A phenylalanine on a loop between two prolines is the landmark of this site on the target, an archaeal ferrous iron transporter FeoA-like domain-containing protein. The binder was a nanobody, numbered here sequentially along its chain.

Target: MKTEISLDNMKNAHGRVCRIEGGYGLKRHLACLGIRPNKEISRVASQPFRGPVVVEVDGKQVAVGRGMCRRIWVEVEE

Starting nanobody: EVQLVESGGGLVQPGGSLRLSCAASGSTSNIDIRAWYRQAPGKGRELVAGISRSGRTEYADSVKGRFTISRDNAKNTLYLQMNSLRPEDTAVYYCAFIEPLDDFGVGNVYWGQGTLVTVSS

Modelled complex:
Amino acid sequence: MKTEISLDNMKNAHGRVCRIEGGYGLKRHLACLGIRPNKEISRVASQPFRGPVVVEVDGKQVAVGRGMCRRIWVEVEE
Amino acid sequence: EVQLVESGGGLVQPGGSLRLSCAASGSTSNIDIRAWYRQAPGKGRELVAGISRSGRTEYADSVKGRFTISRDNAKNTLYLQMNSLRPEDTAVYYCAFIEPLDDFGVGNVYWGQGTLVTVSS
């Protein structure tokens, strides 16, 4: 069973980016980092101070702020 | 560009102590958060301890009272003092230096190669 959750709610899990909420500039910026629809993405670990989420996309690790995490939607197997 | 090298891992008996070091080279003036993570075989990478630019610290519940994160700004080095070690602390330990978020809410993360800690009788 597949479910859609925001990256903010994804915990130490693996999923596939299904949609990104935002304008062209934001989507283009994320795409340059490898964060775009149909890409595999993993949440690496818990974040100190309830701060940015560290994710892995295409073998590259990026810190993503909580506000931005709420705009990135991921399909996960459950 | 920031390069990180961990050291201090090894084999230790339960109840023992180790001190991990993470030496940084390159410019670290733009680093917001420094942290230690660990990863046991077959598991995800979990936060162990973090320290902010202002010096505020945070620890995973499983290590509170046993581990201490610290840094030496003059040596550009991050430390993790690990006391009262348990077999469940066995993992590869990674240091991470995290940049502040940009205007789009993303930032770079720098990782070391990791240092293995084995706690076994």

That landmark, Phe49, met the binder's CDR1 and CDR2, while CDR3 ran along the target strand around Ala63 and reached the helix carrying His29. All structures and outcomes here are computed predictions, with no experiment behind them. Each mutant was compared with the parent, the best design up to then. Edited residues are the binder's, and the partners they touch are the target's.

## Mutant 1

T57E, L101H and G107R changed a threonine grazing Phe49, a leucine against Pro52, Ala63 and Gly65, and a glycine backbone-bonded to Ala63. The models suggested this mutant may well bind less tightly than the parent. No reliable pose emerged; arginine may be too large beside the strand.

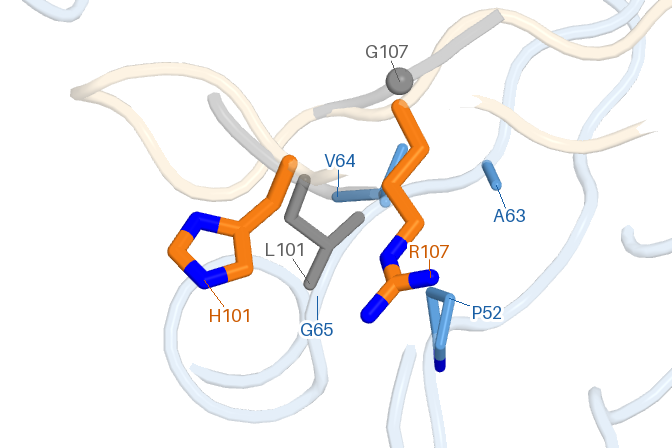
G107R and L101H near Pro52, Ala63 and Gly65, with old side chains gray, new ones orange and target residues blue. Dashes in these pictures mark polar contacts in a single prediction; the discussion ignores those that don't recur across predictions.

## Mutant 2

G50Q, F104W and V106F came together. Gly50 had skimmed Pro48 and Phe49, Phe104 lay on Leu26 and His29, and Val106 touched Leu33 and Val64. Predicted binding was tighter, and this became the parent.

Gln50 packed against Phe49 and hydrogen-bonded to the backbone of target Arg50. Trp104 added Gly25 and a hydrogen bond to His29. Phe106 extended to Leu30, Ile35, Val62 and Met68, apparently filling a hydrophobic pocket between helices and strand, though the credit cannot be divided.

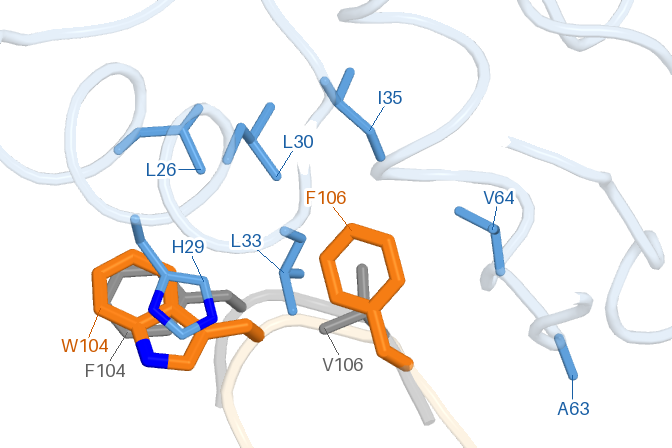
V106F and F104W beside Leu26, His29, Leu30, Leu33, Ile35 and Val64.

## Mutant 3

L101M replaced the leucine on Pro52 and Ala63, and F106W enlarged the ring in the pocket. Modelled recognition was far poorer. The placement was uncertain, but tryptophan may exceed the room available.

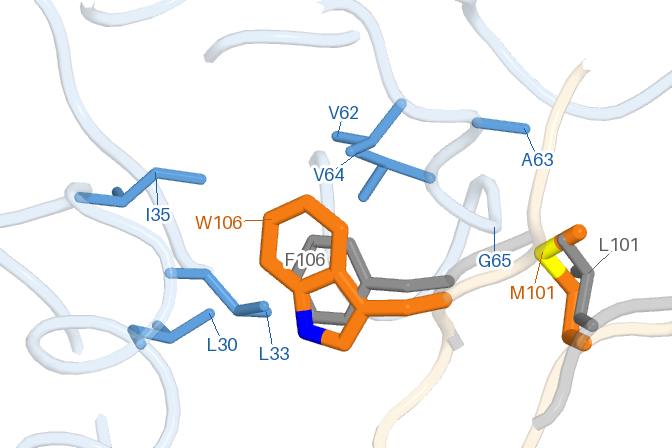
F106W and L101M near Leu30, Leu33, Val62 and Gly65.

## Mutant 4

Y59G, W104S and V109Y altered a tyrosine brushing Phe49, the tryptophan on the helix, and a valine against Val54, Val62 and Ala63. The mutant was expected to bind much less tightly. Without a dependable pose, lost helix packing and crowding at the strand were both plausible.

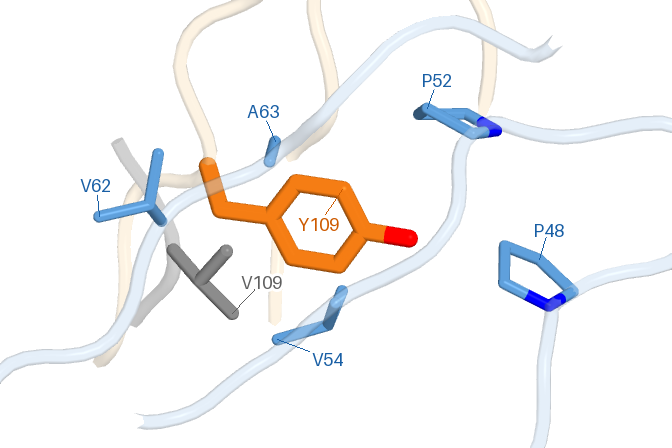
V109Y near Val54, Val62 and Ala63.

## Mutant 5

Q50G and F106V restored the starting residues at Phe49 and the pocket, while W104Y changed the ring on His29. Binding was probably looser, by prediction. Tyr104 still covered the helix but lacked the hydrogen bond, Gly50 hardly reached the loop, and Val106 kept only Leu33 and Val64. The smaller side chains presumably buried less surface.

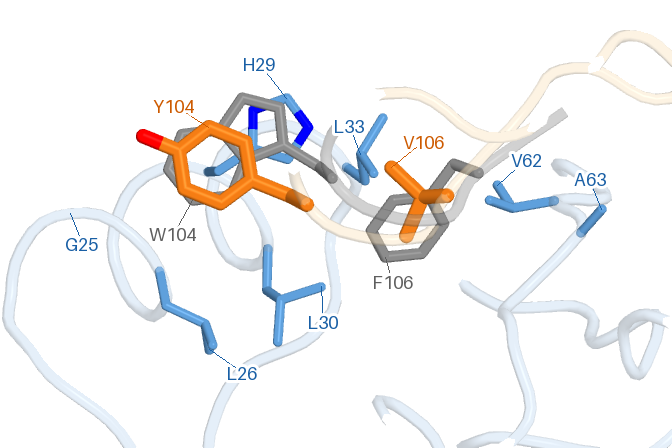
F106V and W104Y beside Leu26, His29, Leu30 and Leu33.

## Mutant 6

L101P, W104D and F106V replaced the CDR3 residues on Pro52, the helix and the pocket. Computed recognition fell sharply. No convincing complex formed, perhaps because so much hydrophobic contact went at once and proline constrained the loop.

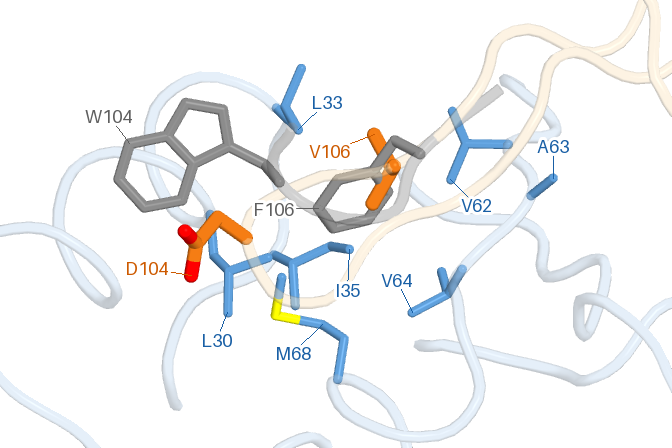
F106V and W104D, with Leu30, Leu33, Val64 and Met68.

## Mutant 7

T57N changed a residue with no lasting target contact, and E58Q neutralized a glutamate lying on Phe49. The models indicated tighter binding, so both edits were carried forward.

Asn57 stayed clear of the target and Gln58 remained on Phe49. Elsewhere, binder Gln50 gained a hydrogen bond to target Gln47, and binder Leu47 and Trp111 picked up Pro48 and Val54. A neutral amide may suit the aromatic ring better, but the gain could be indirect.

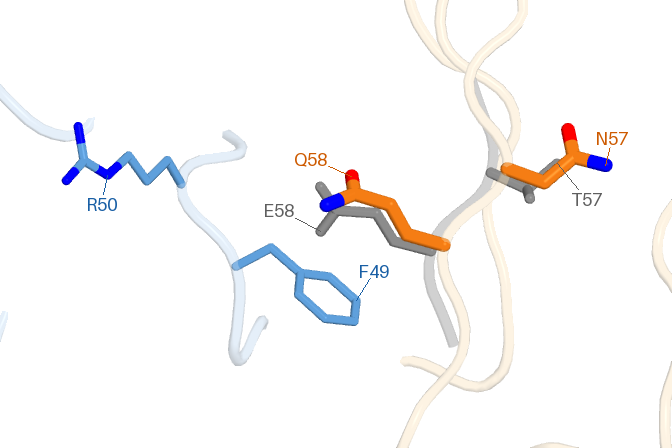
E58Q and T57N near target Phe49 and Arg50.

## Mutant 8

Q58E returned the charge beside Phe49, and W104D removed the ring from Gly25, Leu26 and His29. The prediction was for looser binding. Glu58 still touched Phe49; Asp104 kept Leu26 and a hydrogen bond to His29 but lost Gly25. That bond apparently could not offset the smaller surface or added charges.

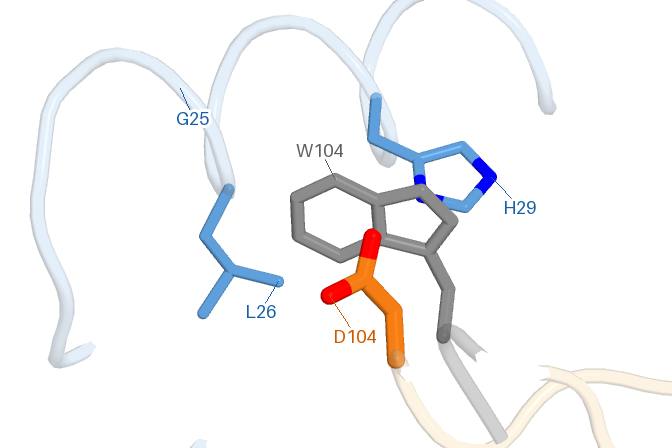
W104D beside Gly25, Leu26 and His29.

## Mutant 9

Q58E, at Phe49, was paired with G105I, at a glycine backbone-bonded to Gly65. Predicted recognition was far poorer, and the pose unresolved. Glu58 had just appeared in a milder loss, so suspicion fell on the branched isoleucine.

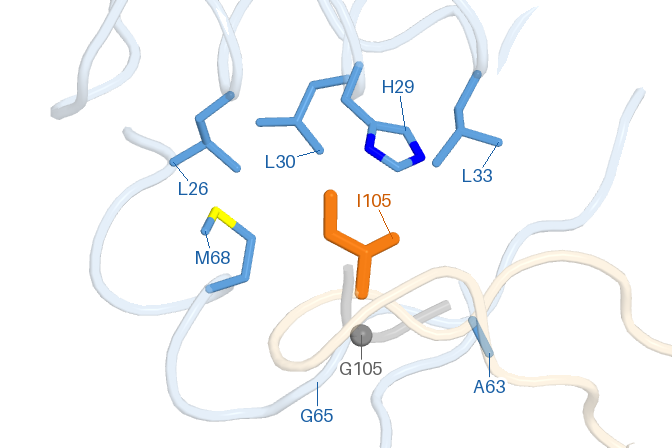
G105I among His29, Leu33, Gly65 and Met68.

## Mutant 10

Y59Q changed the tyrosine at the fringe of Phe49, and G105S gave the glycine facing Gly65 a small side chain. This mutant was modelled as binding much less tightly. Gln59 remained peripheral and Ser105 kept the backbone bond, but binder Trp104 lost Leu26 and its hydrogen bond to His29. Even serine may distort this stretch of CDR3.

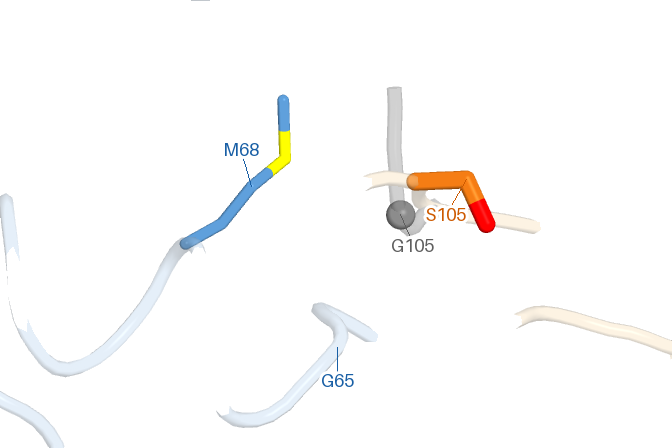
G105S beside Gly65 and Met68.

## Mutant 11

I33F enlarged the CDR1 residue on Pro52, and G107D put a charge on the glycine paired with Ala63. Expected binding was far looser. Phe33 stayed on Pro52, while Asp107 kept the backbone bond and pressed against Ala63. A carboxylate on that nonpolar surface would plausibly be costly to desolvate.

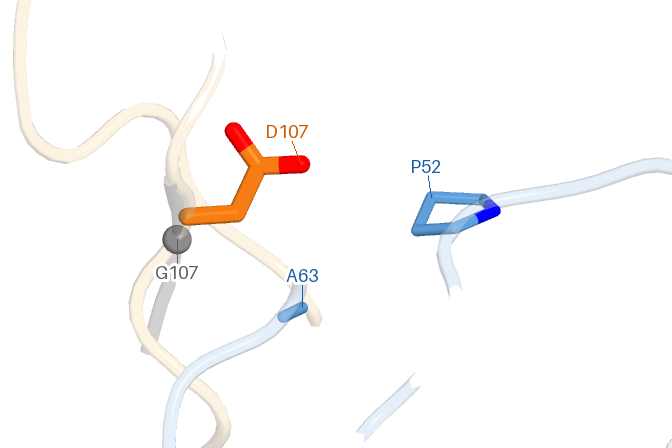
G107D beside Pro52 and Ala63.

## Mutant 12

F106V, G107I and V109W altered the pocket residue, the partner of Ala63, and the valine on Val54, Gln61 and Val62. Recognition was much worse in the models. No pose was trustworthy; the edits may have emptied the pocket while crowding the strand.

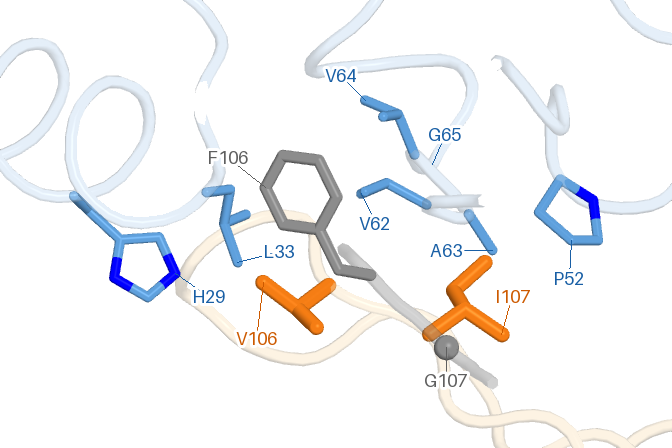
F106V and G107I near Leu33, Val62, Ala63 and Val64.

## Mutant 13

I33M and Q58Y replaced the residues on Pro52 and Phe49. The mutant was predicted to bind far less tightly. Tyr58 covered Pro48 and Phe49, but Met33 left Pro52 and only grazed Gln47. Binder Arg45 and Leu47 lost their backbone bonds to Ser46, suggesting that the framework had shifted off the loop.

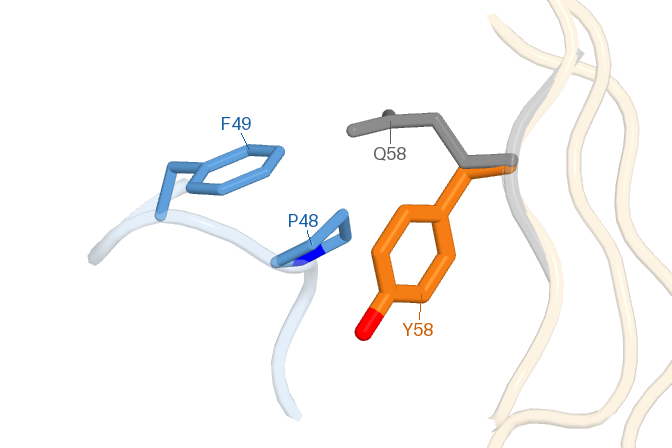
Q58Y beside Pro48 and Phe49, with the old binder laid onto the new pose.

## Mutant 14

P100D replaced a proline without persistent target contact, and G107A added a methyl to the glycine bonded to Ala63. Computed binding was tighter, making this the parent.

Asp100 made no steady contact, Ala107 kept the backbone bond, and binder Leu101 regained Gly65. Alanine may favor a strand conformation without crowding, though the contacts did not show which edit helped.

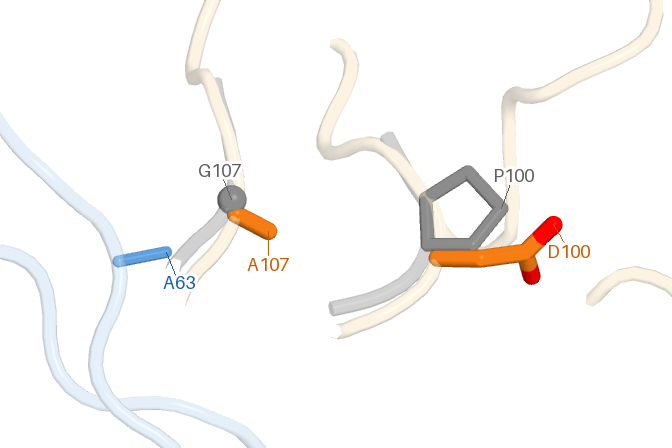
G107A and P100D, with Ala63.

## Mutant 15

L101S and W104P removed the leucine on Gly65 and the tryptophan on the helix. Modelled recognition was far poorer. The binder found no well-defined position, possibly through lost packing and a proline-bent loop.

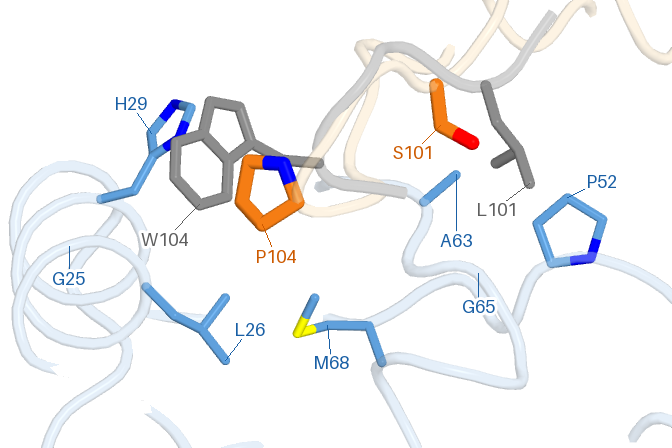
W104P and L101S near Leu26, His29, Pro52 and Gly65.

## Mutant 16

W104E and G105K placed charges at the helix contact and opposite Gly65. The models pointed to much weaker binding. With no secure pose, I could only suspect the missing ring and the bulk of lysine.

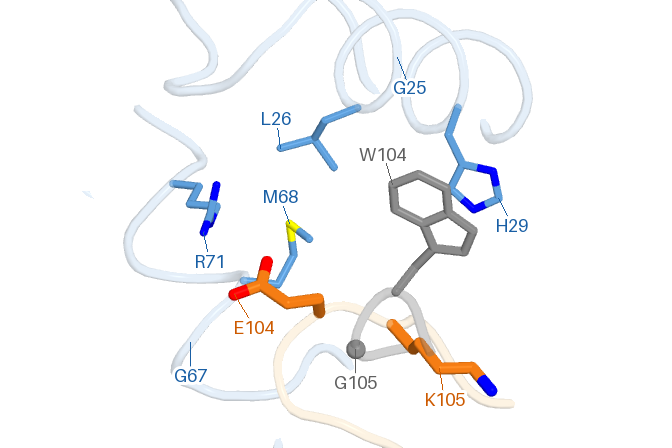
W104E and G105K near Leu26, His29 and Met68, with the mutant laid onto the parent's pose.

## Mutant 17

G105R, F106K and A107D changed the pocket residue and its neighbors, which were bonded to Gly65 and Ala63. Predicted binding was far looser. The pose was indeterminate, but three charges would be hard to bury on this hydrophobic surface.

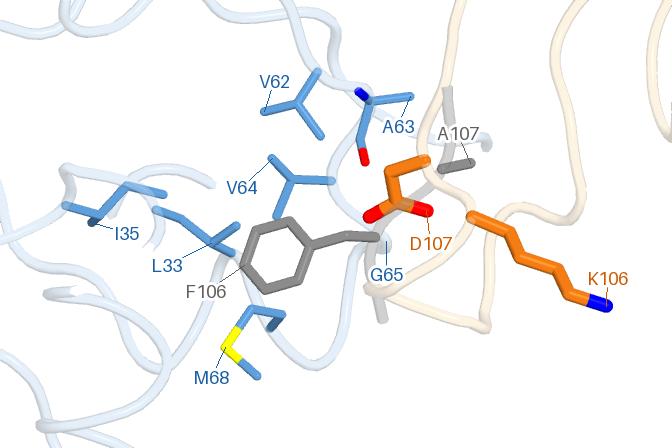
F106K and A107D near Leu33, Ala63 and Val64, with the mutant laid onto the parent's pose.

## Mutant 18

Q58L swapped the amide on Phe49 for a hydrocarbon, and F106W again enlarged the pocket residue. Computed recognition dropped steeply. Leu58 stayed on Phe49, and Trp106 kept the pocket contacts and reached Ile72. The extra reach may reflect strain, and binder Arg56 also came near target Arg50, a likely repulsion.

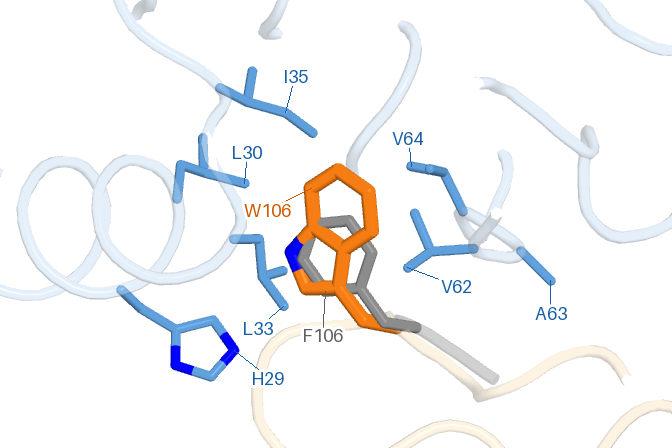
F106W among Leu30, Leu33, Ile35, Val62 and Val64.

## Mutant 19

W104F, F106G and A107Y altered the residues on the helix, in the pocket and opposite Ala63. The mutant was expected to bind much less tightly. No credible pose resulted; an empty pocket and a bulky tyrosine seemed likelier causes than Phe104, which the starting design had accommodated.

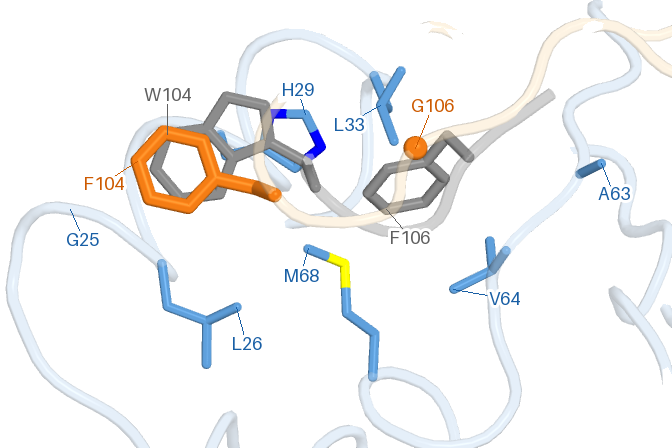
F106G and W104F near Leu26, His29, Leu33 and Val64.

## The final design

Mutant 14 was the overall best, with a confidently modelled interface and predicted binding far better than the start. It carried G50Q, T57N, E58Q, P100D, F104W, V106F and G107A.

Final nanobody: EVQLVESGGGLVQPGGSLRLSCAASGSTSNIDIRAWYRQAPGKGRELVAQISRSGRNQYADSVKGRFTISRDNAKNTLYLQMNSLRPEDTAVYYCAFIEDLDDWGFANVYWGQGTLVTVSS

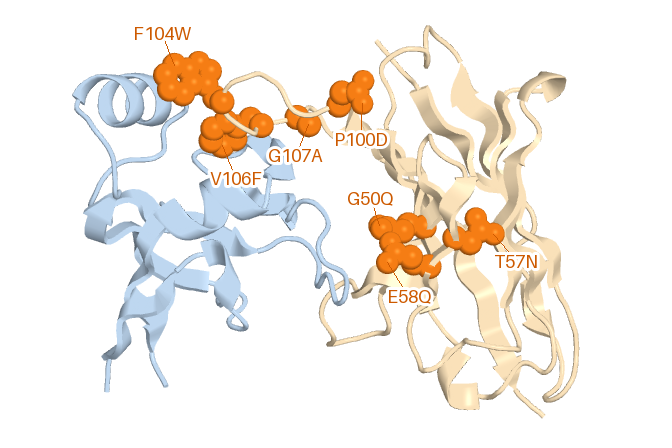
The final complex, with the target pale blue, the binder pale orange and side chains changed from the start as orange spheres.

The predictions favor a CDR3 that pairs with the target strand. On the binder, that means phenylalanine at 106 for the pocket around Leu33 and Val64, flanked by glycine at 105 and alanine at 107, backbone-bonded to Gly65 and Ala63. They also favor tryptophan at 104 against the His29 helix, aliphatic residues at 33, 101 and 109, neutral glutamines at 50 and 58 around Phe49, and an intact framework pairing with Ser46.

Since edits always came in groups, each preference is an inference. The models argue against any side chain at 105, anything bulky or charged at 107, a non-aromatic residue at 104, and either shrinking or enlarging the phenylalanine at 106.